Student: The target is a two-component response regulator from Hyphomicrobiales.

Target sequence: MIATESGSAKPKILIVEDEPLISMMLEEMLLDAGCLVAGNAQNLREALPLAEAADFDLAILDLSLGSESSLPVAEVLARRERPFMFASGYGSTSLPVEHRDRIVLDKPFHFTALVKKLELALPGWVPPADL

Starting nanobody, numbered sequentially: QLQLQESGPGLVKPSETLSLTCTVSGGPVNHYRYFWGWIRQPPGKGLEWIGDIDFYGNTYYNPSLENRVTISVDTSKNQFSLKLSSVTAADTAVYYCARARERIGEDIRIDVRGQGTLVTVSS

Computed backbone of the complex, before any changes:
Amino acid sequence: MIATESGSAKPKILIVEDEPLISMMLEEMLLDAGCLVAGNAQNLREALPLAEAADFDLAILDLSLGSESSLPVAEVLARRERPFMFASGYGSTSLPVEHRDRIVLDKPFHFTALVKKLELALPGWVPPADL
Amino acid sequence: QLQLQESGPGLVKPSETLSLTCTVSGGPVNHYRYFWGWIRQPPGKGLEWIGDIDFYGNTYYNPSLENRVTISVDTSKNQFSLKLSSVTAADTAVYYCARARERIGEDIRIDVRGQGTLVTVSS
Repeated sequence: MIATESGSAKPKILIVEDEPLISMMLEEMLLDAGCLVAGNAQNLREALPLAEAADFDLAILDLSLGSESSLPVAEVLARRERPFMFASGYGSTSLPVEHRDRIVLDKPFHFTALVKKLELALPGWVPPADL
Repeated sequence: QLQLQESGPGLVKPSETLSLTCTVSGGPVNHYRYFWGWIRQPPGKGLEWIGDIDFYGNTYYNPSLENRVTISVDTSKNQFSLKLSSVTAADTAVYYCARARERIGEDIRIDVRGQGTLVTVSS
């Protein structure tokens, strides 16, 4: 849930993405969209502690983390009832049945696509004007 | 302030390749927020979308032209270009380069446009 009355607090976003250049680009896009980055994990070892305990409003999980899957992170977030979306080159059809209703950001993504998915994932959040 | 300036020959012979360059100043051409592309206006007609290119290098072309169009980016010169092969008199038009925040497409969704350059196809 966004902290208080809409429009005053910037959403805090946890990023889980193993490709450094993609992770840096996503961080820049989120800042441009008026969000904050709560954390940036490149593997399960980094991501799981953040998923368990970090303060954030939404997580963006690349479905594939090299040879691993981000699904263990998704299971933690679901248990904690924390909002998250997936980033995937395969769309929602590649997701397990328990996650097939989750928001998916298709890779490769453009800035406007990210902003639209953020609006869906963050009820009550209004993007900055001139996005 | 961002500015776009078209350059290239104003006269092209039939069957040859029309080649234009757009020089971008006031901002980088290689930025994830933007699409870059070309539109044209034949004499006495409306604007026609030619094509656009995204940050990843994916190109999107008007189906009526797609076999003859190449759009490319030169990040070192902060430019992007248009090549239109096998031109005919029907390709005579004012050509504009453009920036957009979404695909330009047939709806011609642009936020910055160049001044335009007339290209005449004539023997």

Tutor: Every structure and binding effect discussed here is a computational prediction, not a measurement.

Student: What happens on changing the binder's Arg33 to Tyr, in CDR1?

Tutor: That is predicted to be very damaging. Arg33 lies against the target's Phe111 and forms a salt bridge with its Asp32. Tyrosine leaves the binder without a reliable placement, perhaps because the positive charge is gone.

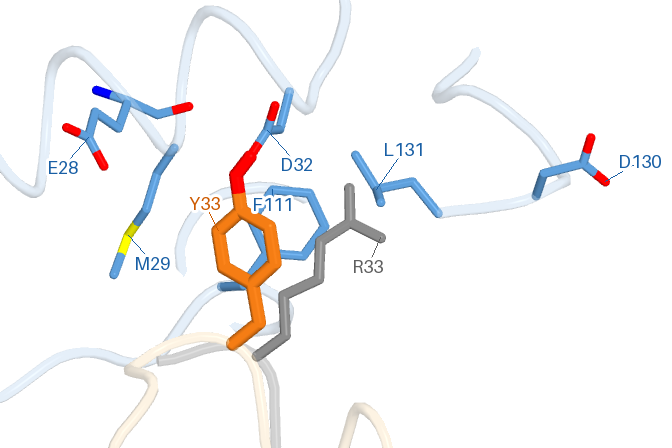
Arg33 to Tyr, with the old side chain gray, the new one orange, and target residues including Asp32 and Phe111 blue. Each close-up shows one of several predicted models, with close polar atoms joined by dashes; the text goes by what most predictions agree on, which may be fewer bonds.

Student: And next door, Tyr32 to Lys?

Tutor: This candidate is far inferior by the score. Tyr32 rests on a helical patch of the target, made of Met25, Glu28, Met29 and Phe111, and hydrogen-bonds to Asp32 and the Glu28 backbone. Lysine gives no trustworthy complex, suggesting that a broad ring matters more here than a charge complementing the nearby acids.

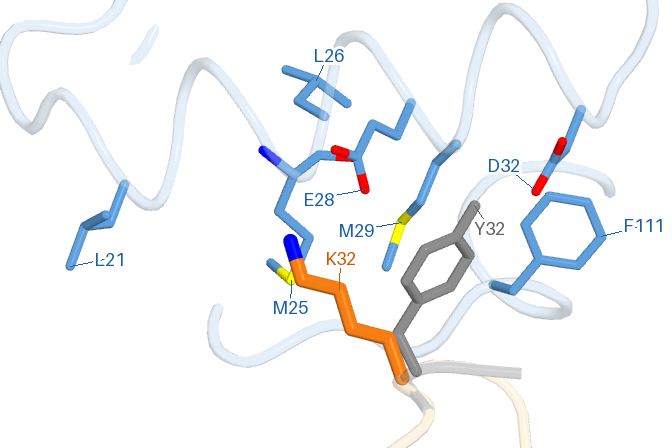
Tyr32 to Lys, laid onto the earlier pose, near target Met25, Glu28, Met29 and Phe111.

Student: What about Tyr32 to Trp?

Tutor: It is expected to be a stronger binder and replaces the starting design as the current lead. Tryptophan covers the same target patch, adds packing against Asp32 and hydrogen-bonds to Glu28. Its larger ring probably suits the methionines and phenylalanine, although the hydrogen bond to Asp32 goes and binder Tyr56 loses contact with target Met25.

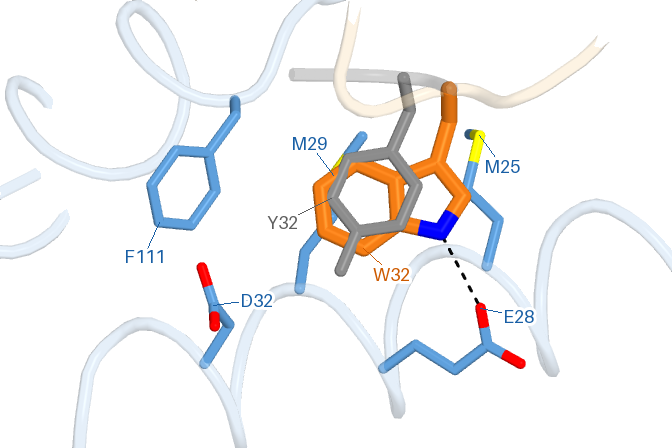
Tyr32 to Trp among target Met25, Glu28, Met29, Asp32 and Phe111.

Student: In CDR3, what does Glu106 to Asp do?

Tutor: It is predicted to be tolerated, with no real gain, so it is not kept. Neither acid makes a lasting contact with the target.

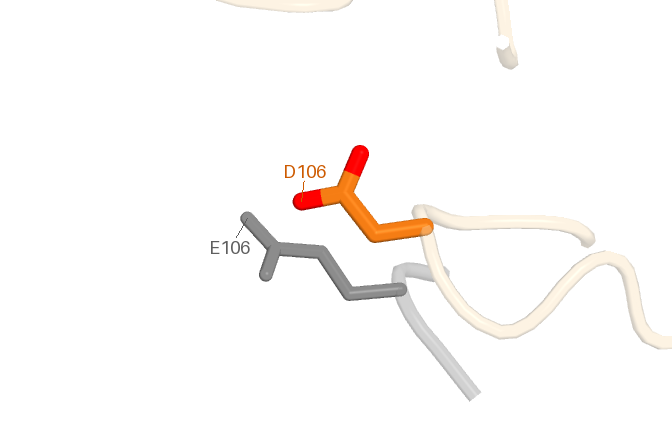
Glu106 to Asp, with no target residue close enough to draw.

Student: How does Asp54 to Thr fare, in CDR2?

Tutor: A much weaker binder is expected. Asp54 touches and hydrogen-bonds to His110 in a target loop. With threonine the binding arrangement becomes uncertain, so a hydroxyl seems a poor substitute for the carboxylate.

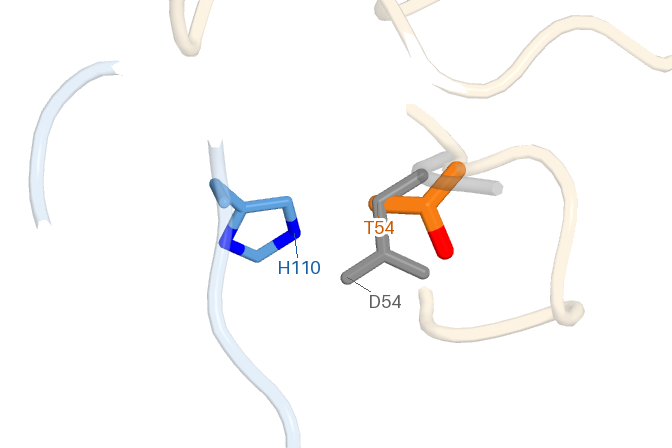
Asp54 to Thr, laid onto the earlier pose, beside target His110.

Student: Suppose Asn58 to Lys, Arg103 to Thr and Glu106 to Asp come together?

Tutor: The combination is superior by the score, and all three enter the current lead. Asp106 forms a salt bridge with Lys116 on a target helix. Thr103 grazes target Thr112, where arginine had no steady partner, while position 58 in CDR2 stays unengaged. Elsewhere, binder Glu102 gains a hydrogen bond to Thr112, and binder Ile104 settles against target Val115 and Leu131. CDR3 appears better seated, but no single change can take the credit, and Asp106 alone makes no appreciable difference.

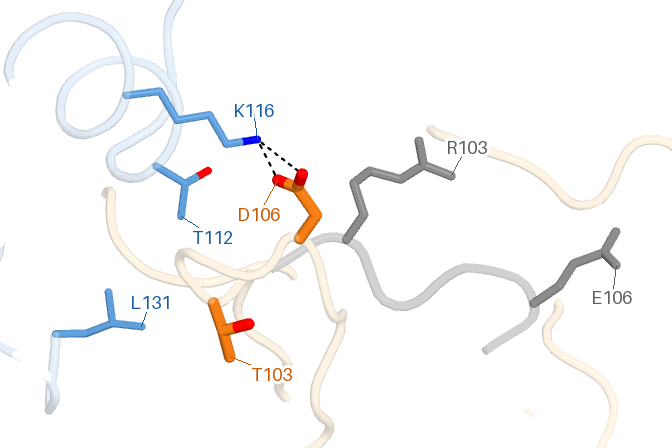
Glu106 to Asp and Arg103 to Thr, with the old binder laid onto the new pose, near target Thr112, Lys116 and Leu131.

Student: From there, what about Asp106 to Tyr?

Tutor: This is predicted to be damaging, so aspartate stays. The ring leans on target Lys116 but cannot form the salt bridge. A new backbone hydrogen bond between binder Ile104 and target Leu131 apparently fails to compensate for losing the charge.

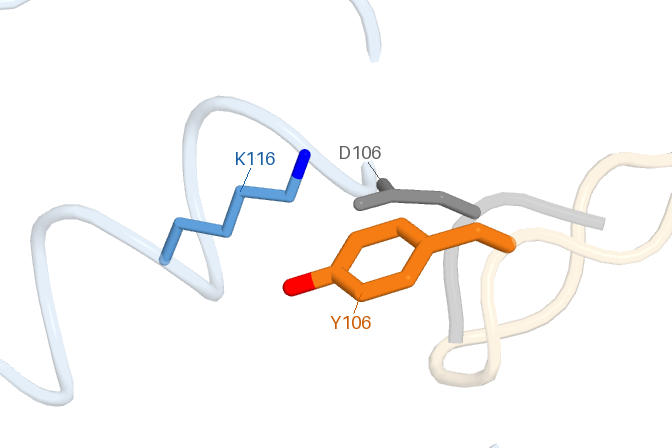
Asp106 to Tyr beside target Lys116.

Student: Back in CDR2, what follows from Tyr56 to Gly?

Tutor: The candidate is expected to bind far more weakly. In the current lead, Tyr56 nestles against target Met25, Pro108 and Phe109 and hydrogen-bonds to the Phe109 backbone. Glycine has no side chain and holds none of these contacts. Binder Phe55 picks up target His110, but that seems little recompense.

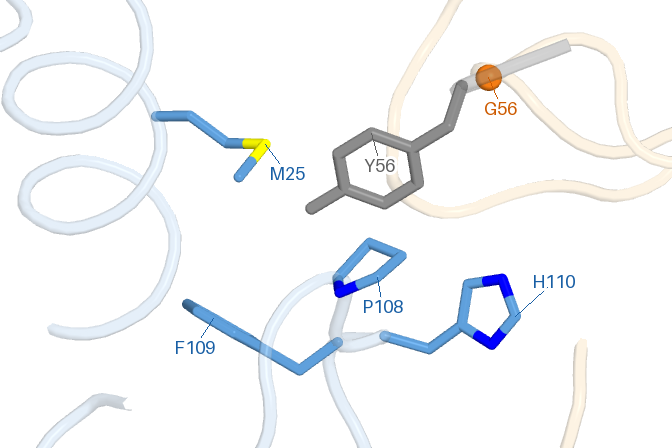
Tyr56 to Gly near target Met25, Pro108, Phe109 and His110.

Student: And returning Asp106 to Glu?

Tutor: That is about level by the score, and the current lead keeps Asp106. Glutamate only brushes target Lys116, so the salt bridge itself seems dispensable. Given the result with tyrosine, simply having an acid near that lysine may be what helps.

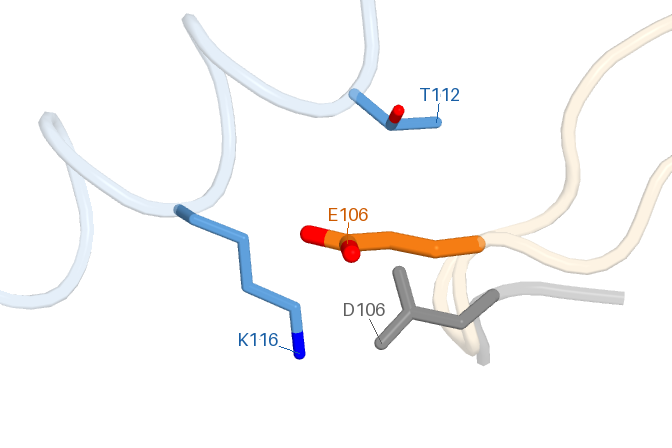
Asp106 to Glu near target Thr112 and Lys116.

Student: What does Arg33 to Trp give?

Tutor: A candidate far inferior by the score, with no dependable binding geometry. In the current lead Arg33 contacts target Phe111 but no longer bridges to Asp32, so a lost salt bridge cannot be the explanation. Both aromatic replacements suggest that this spot, near target acids, prefers a flexible, positive side chain.

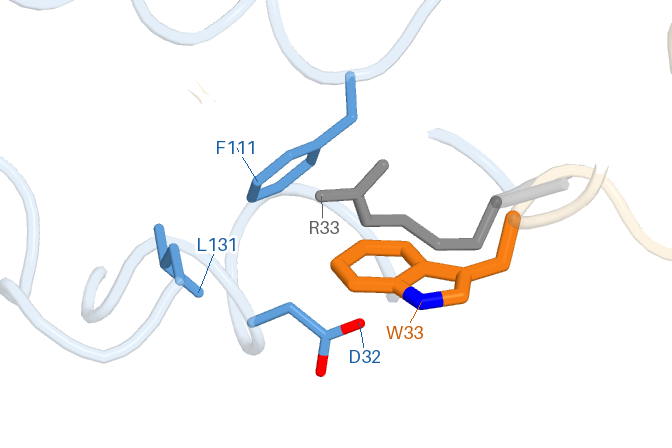
Arg33 to Trp near target Asp32, Phe111 and Leu131.

Student: How about combining Tyr56 to Trp, Arg101 to Ile and Glu102 to Thr?

Tutor: Together they are predicted to be severely damaging, and none is kept. They replace the tyrosine fitted against the target's Pro108 and Phe109, an arginine skimming its Asp130 and Leu131, and the glutamate bonded to its Thr112. No convincing complex emerges, and the blame cannot be divided among the changes.

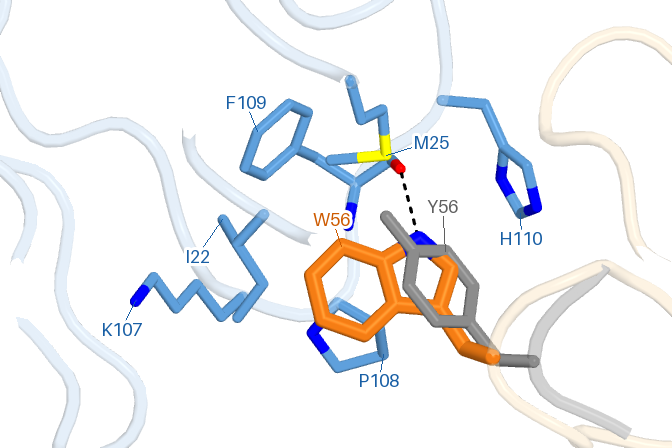
Tyr56 to Trp near target Met25, Pro108, Phe109 and His110.

Student: What if we take Trp32 to Tyr, as in the starting design?

Tutor: Expect a much weaker binder, so Trp32 stays. Tyrosine recovers its hydrogen bonds to target Asp32 and the Glu28 backbone, but gives up tryptophan's packing against Asp32. This again points to the value of the larger ring, though the contacts do not explain why the gap is wider now.

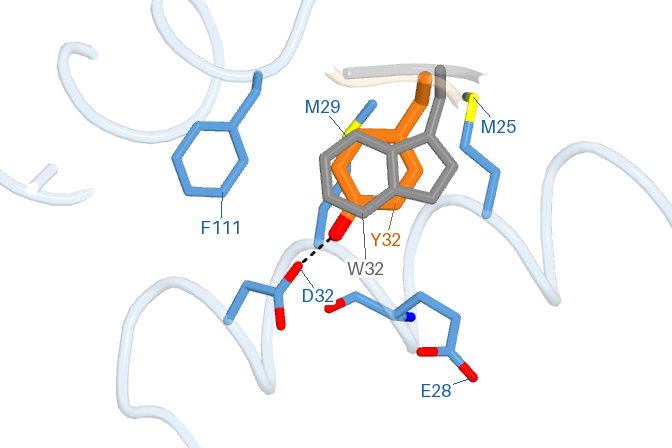
Trp32 to Tyr among target Met25, Glu28, Met29, Asp32 and Phe111.

Student: And Arg101 to Glu, on its own in CDR3?

Tutor: By the score it is far inferior to the current lead. Arg101 makes only glancing contact with target Asp130 and Leu131, yet with glutamate the binder cannot be placed reliably. Such light contact hardly explains so large an effect, although repulsion from Asp130 is plausible.

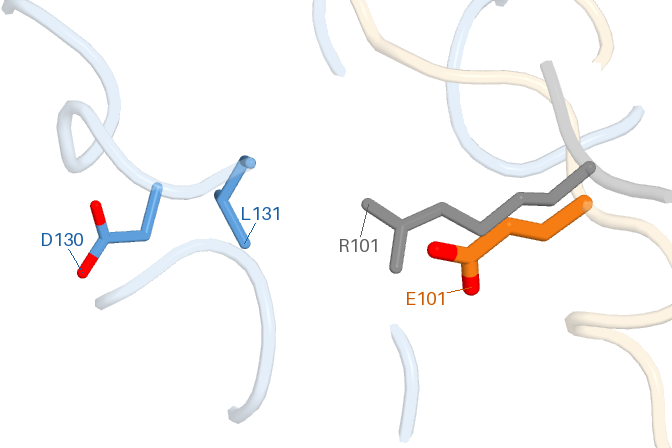
Arg101 to Glu near target Asp130 and Leu131.

Student: What is the effect of Asp54 to Tyr?

Tutor: The prediction is that it is highly damaging. The compact acid that bonds to target His110 gives way to a bulky neutral ring, and no clear binding mode remains. Crowding or the missing carboxylate could be responsible.

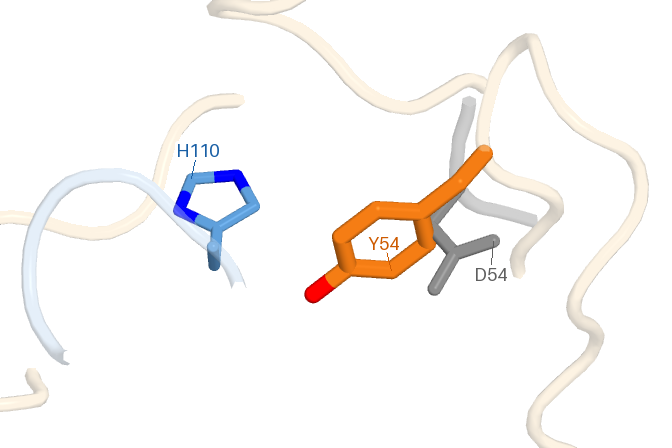
Asp54 to Tyr beside target His110.

Student: And Asp54 to His?

Tutor: This too is expected to be a far weaker binder, and Asp54 remains. Histidine can form hydrogen bonds, yet it yields no credible complex. Since threonine, tyrosine and histidine all fare badly, target His110 probably favors a short, negatively charged partner over a merely polar one.

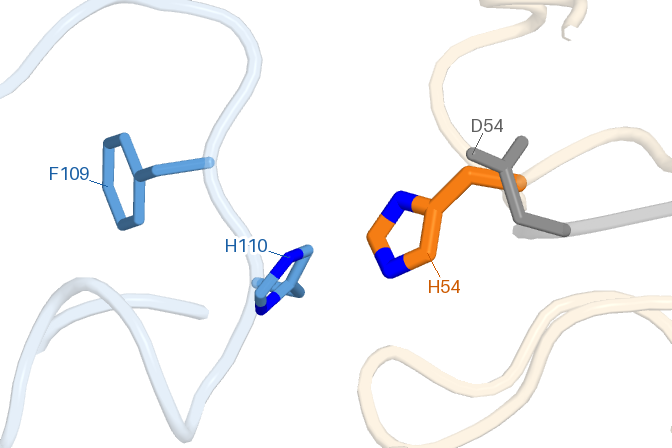
Asp54 to His near target Phe109 and His110.

Student: In CDR3, how does Ile104 to Tyr do?

Tutor: It is predicted to be advantageous and joins the current lead. Isoleucine offers only nonpolar packing against target Val115 and Leu131. Tyrosine lies against the target's Val115, Lys116 and Pro127 and hydrogen-bonds to its Glu119, while the tyrosine's backbone bonds to Lys116 and to the Leu131 backbone. A ring with a polar tip seems well matched to this partly oily, partly charged surface between the target's helix and tail.

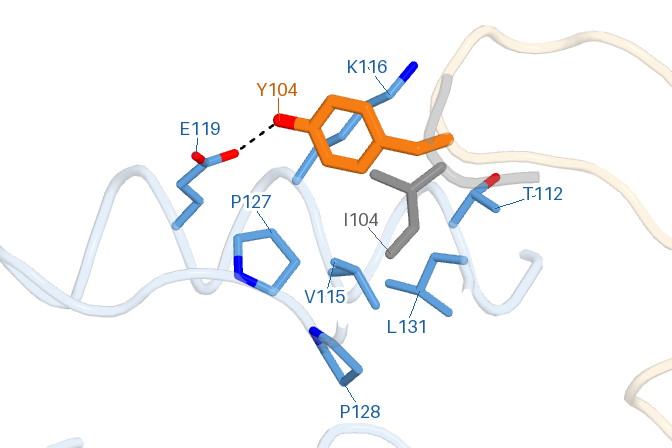
Ile104 to Tyr near target Val115, Lys116, Glu119, Pro127 and Leu131.

Student: Which design comes out best overall?

Tutor: That candidate, carrying Tyr32 to Trp, Asn58 to Lys, Arg103 to Thr, Ile104 to Tyr and Glu106 to Asp. It is far superior to the start by the score, and its interface is predicted with moderate confidence.

Its sequence is: QLQLQESGPGLVKPSETLSLTCTVSGGPVNHWRYFWGWIRQPPGKGLEWIGDIDFYGKTYYNPSLENRVTISVDTSKNQFSLKLSSVTAADTAVYYCARARETYGDDIRIDVRGQGTLVTVSS

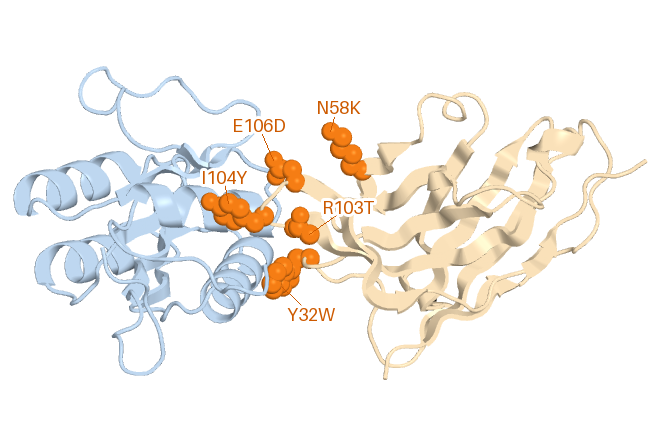
The whole final complex, with the target pale blue, the binder pale orange and side chains that differ from the start as orange spheres.

Student: So what does this target want from a binder?

Tutor: The predictions favor an aromatic anchor in each binder loop: Trp32 on the target's Met25, Met29 and Phe111 patch, Tyr56 against its Pro108 and Phe109, and Tyr104 reaching across its Val115 to Glu119. Binder Phe35 and Phe55 add packing on target His110 and Met25 respectively, though neither is tested by a change.

Around these rings, the predictions favor the short acid Asp54 facing target His110, and flexible, positive arginines at binder positions 33 and 101. Either acid serves at 106, near target Lys116. Glu102 bonds to target Thr112, but its contribution is never isolated.

They argue against lysine or a return to tyrosine at 32, aromatics at 33, losing the acid at 54 or 106, stripping the ring from 56, and reversing the charge at 101.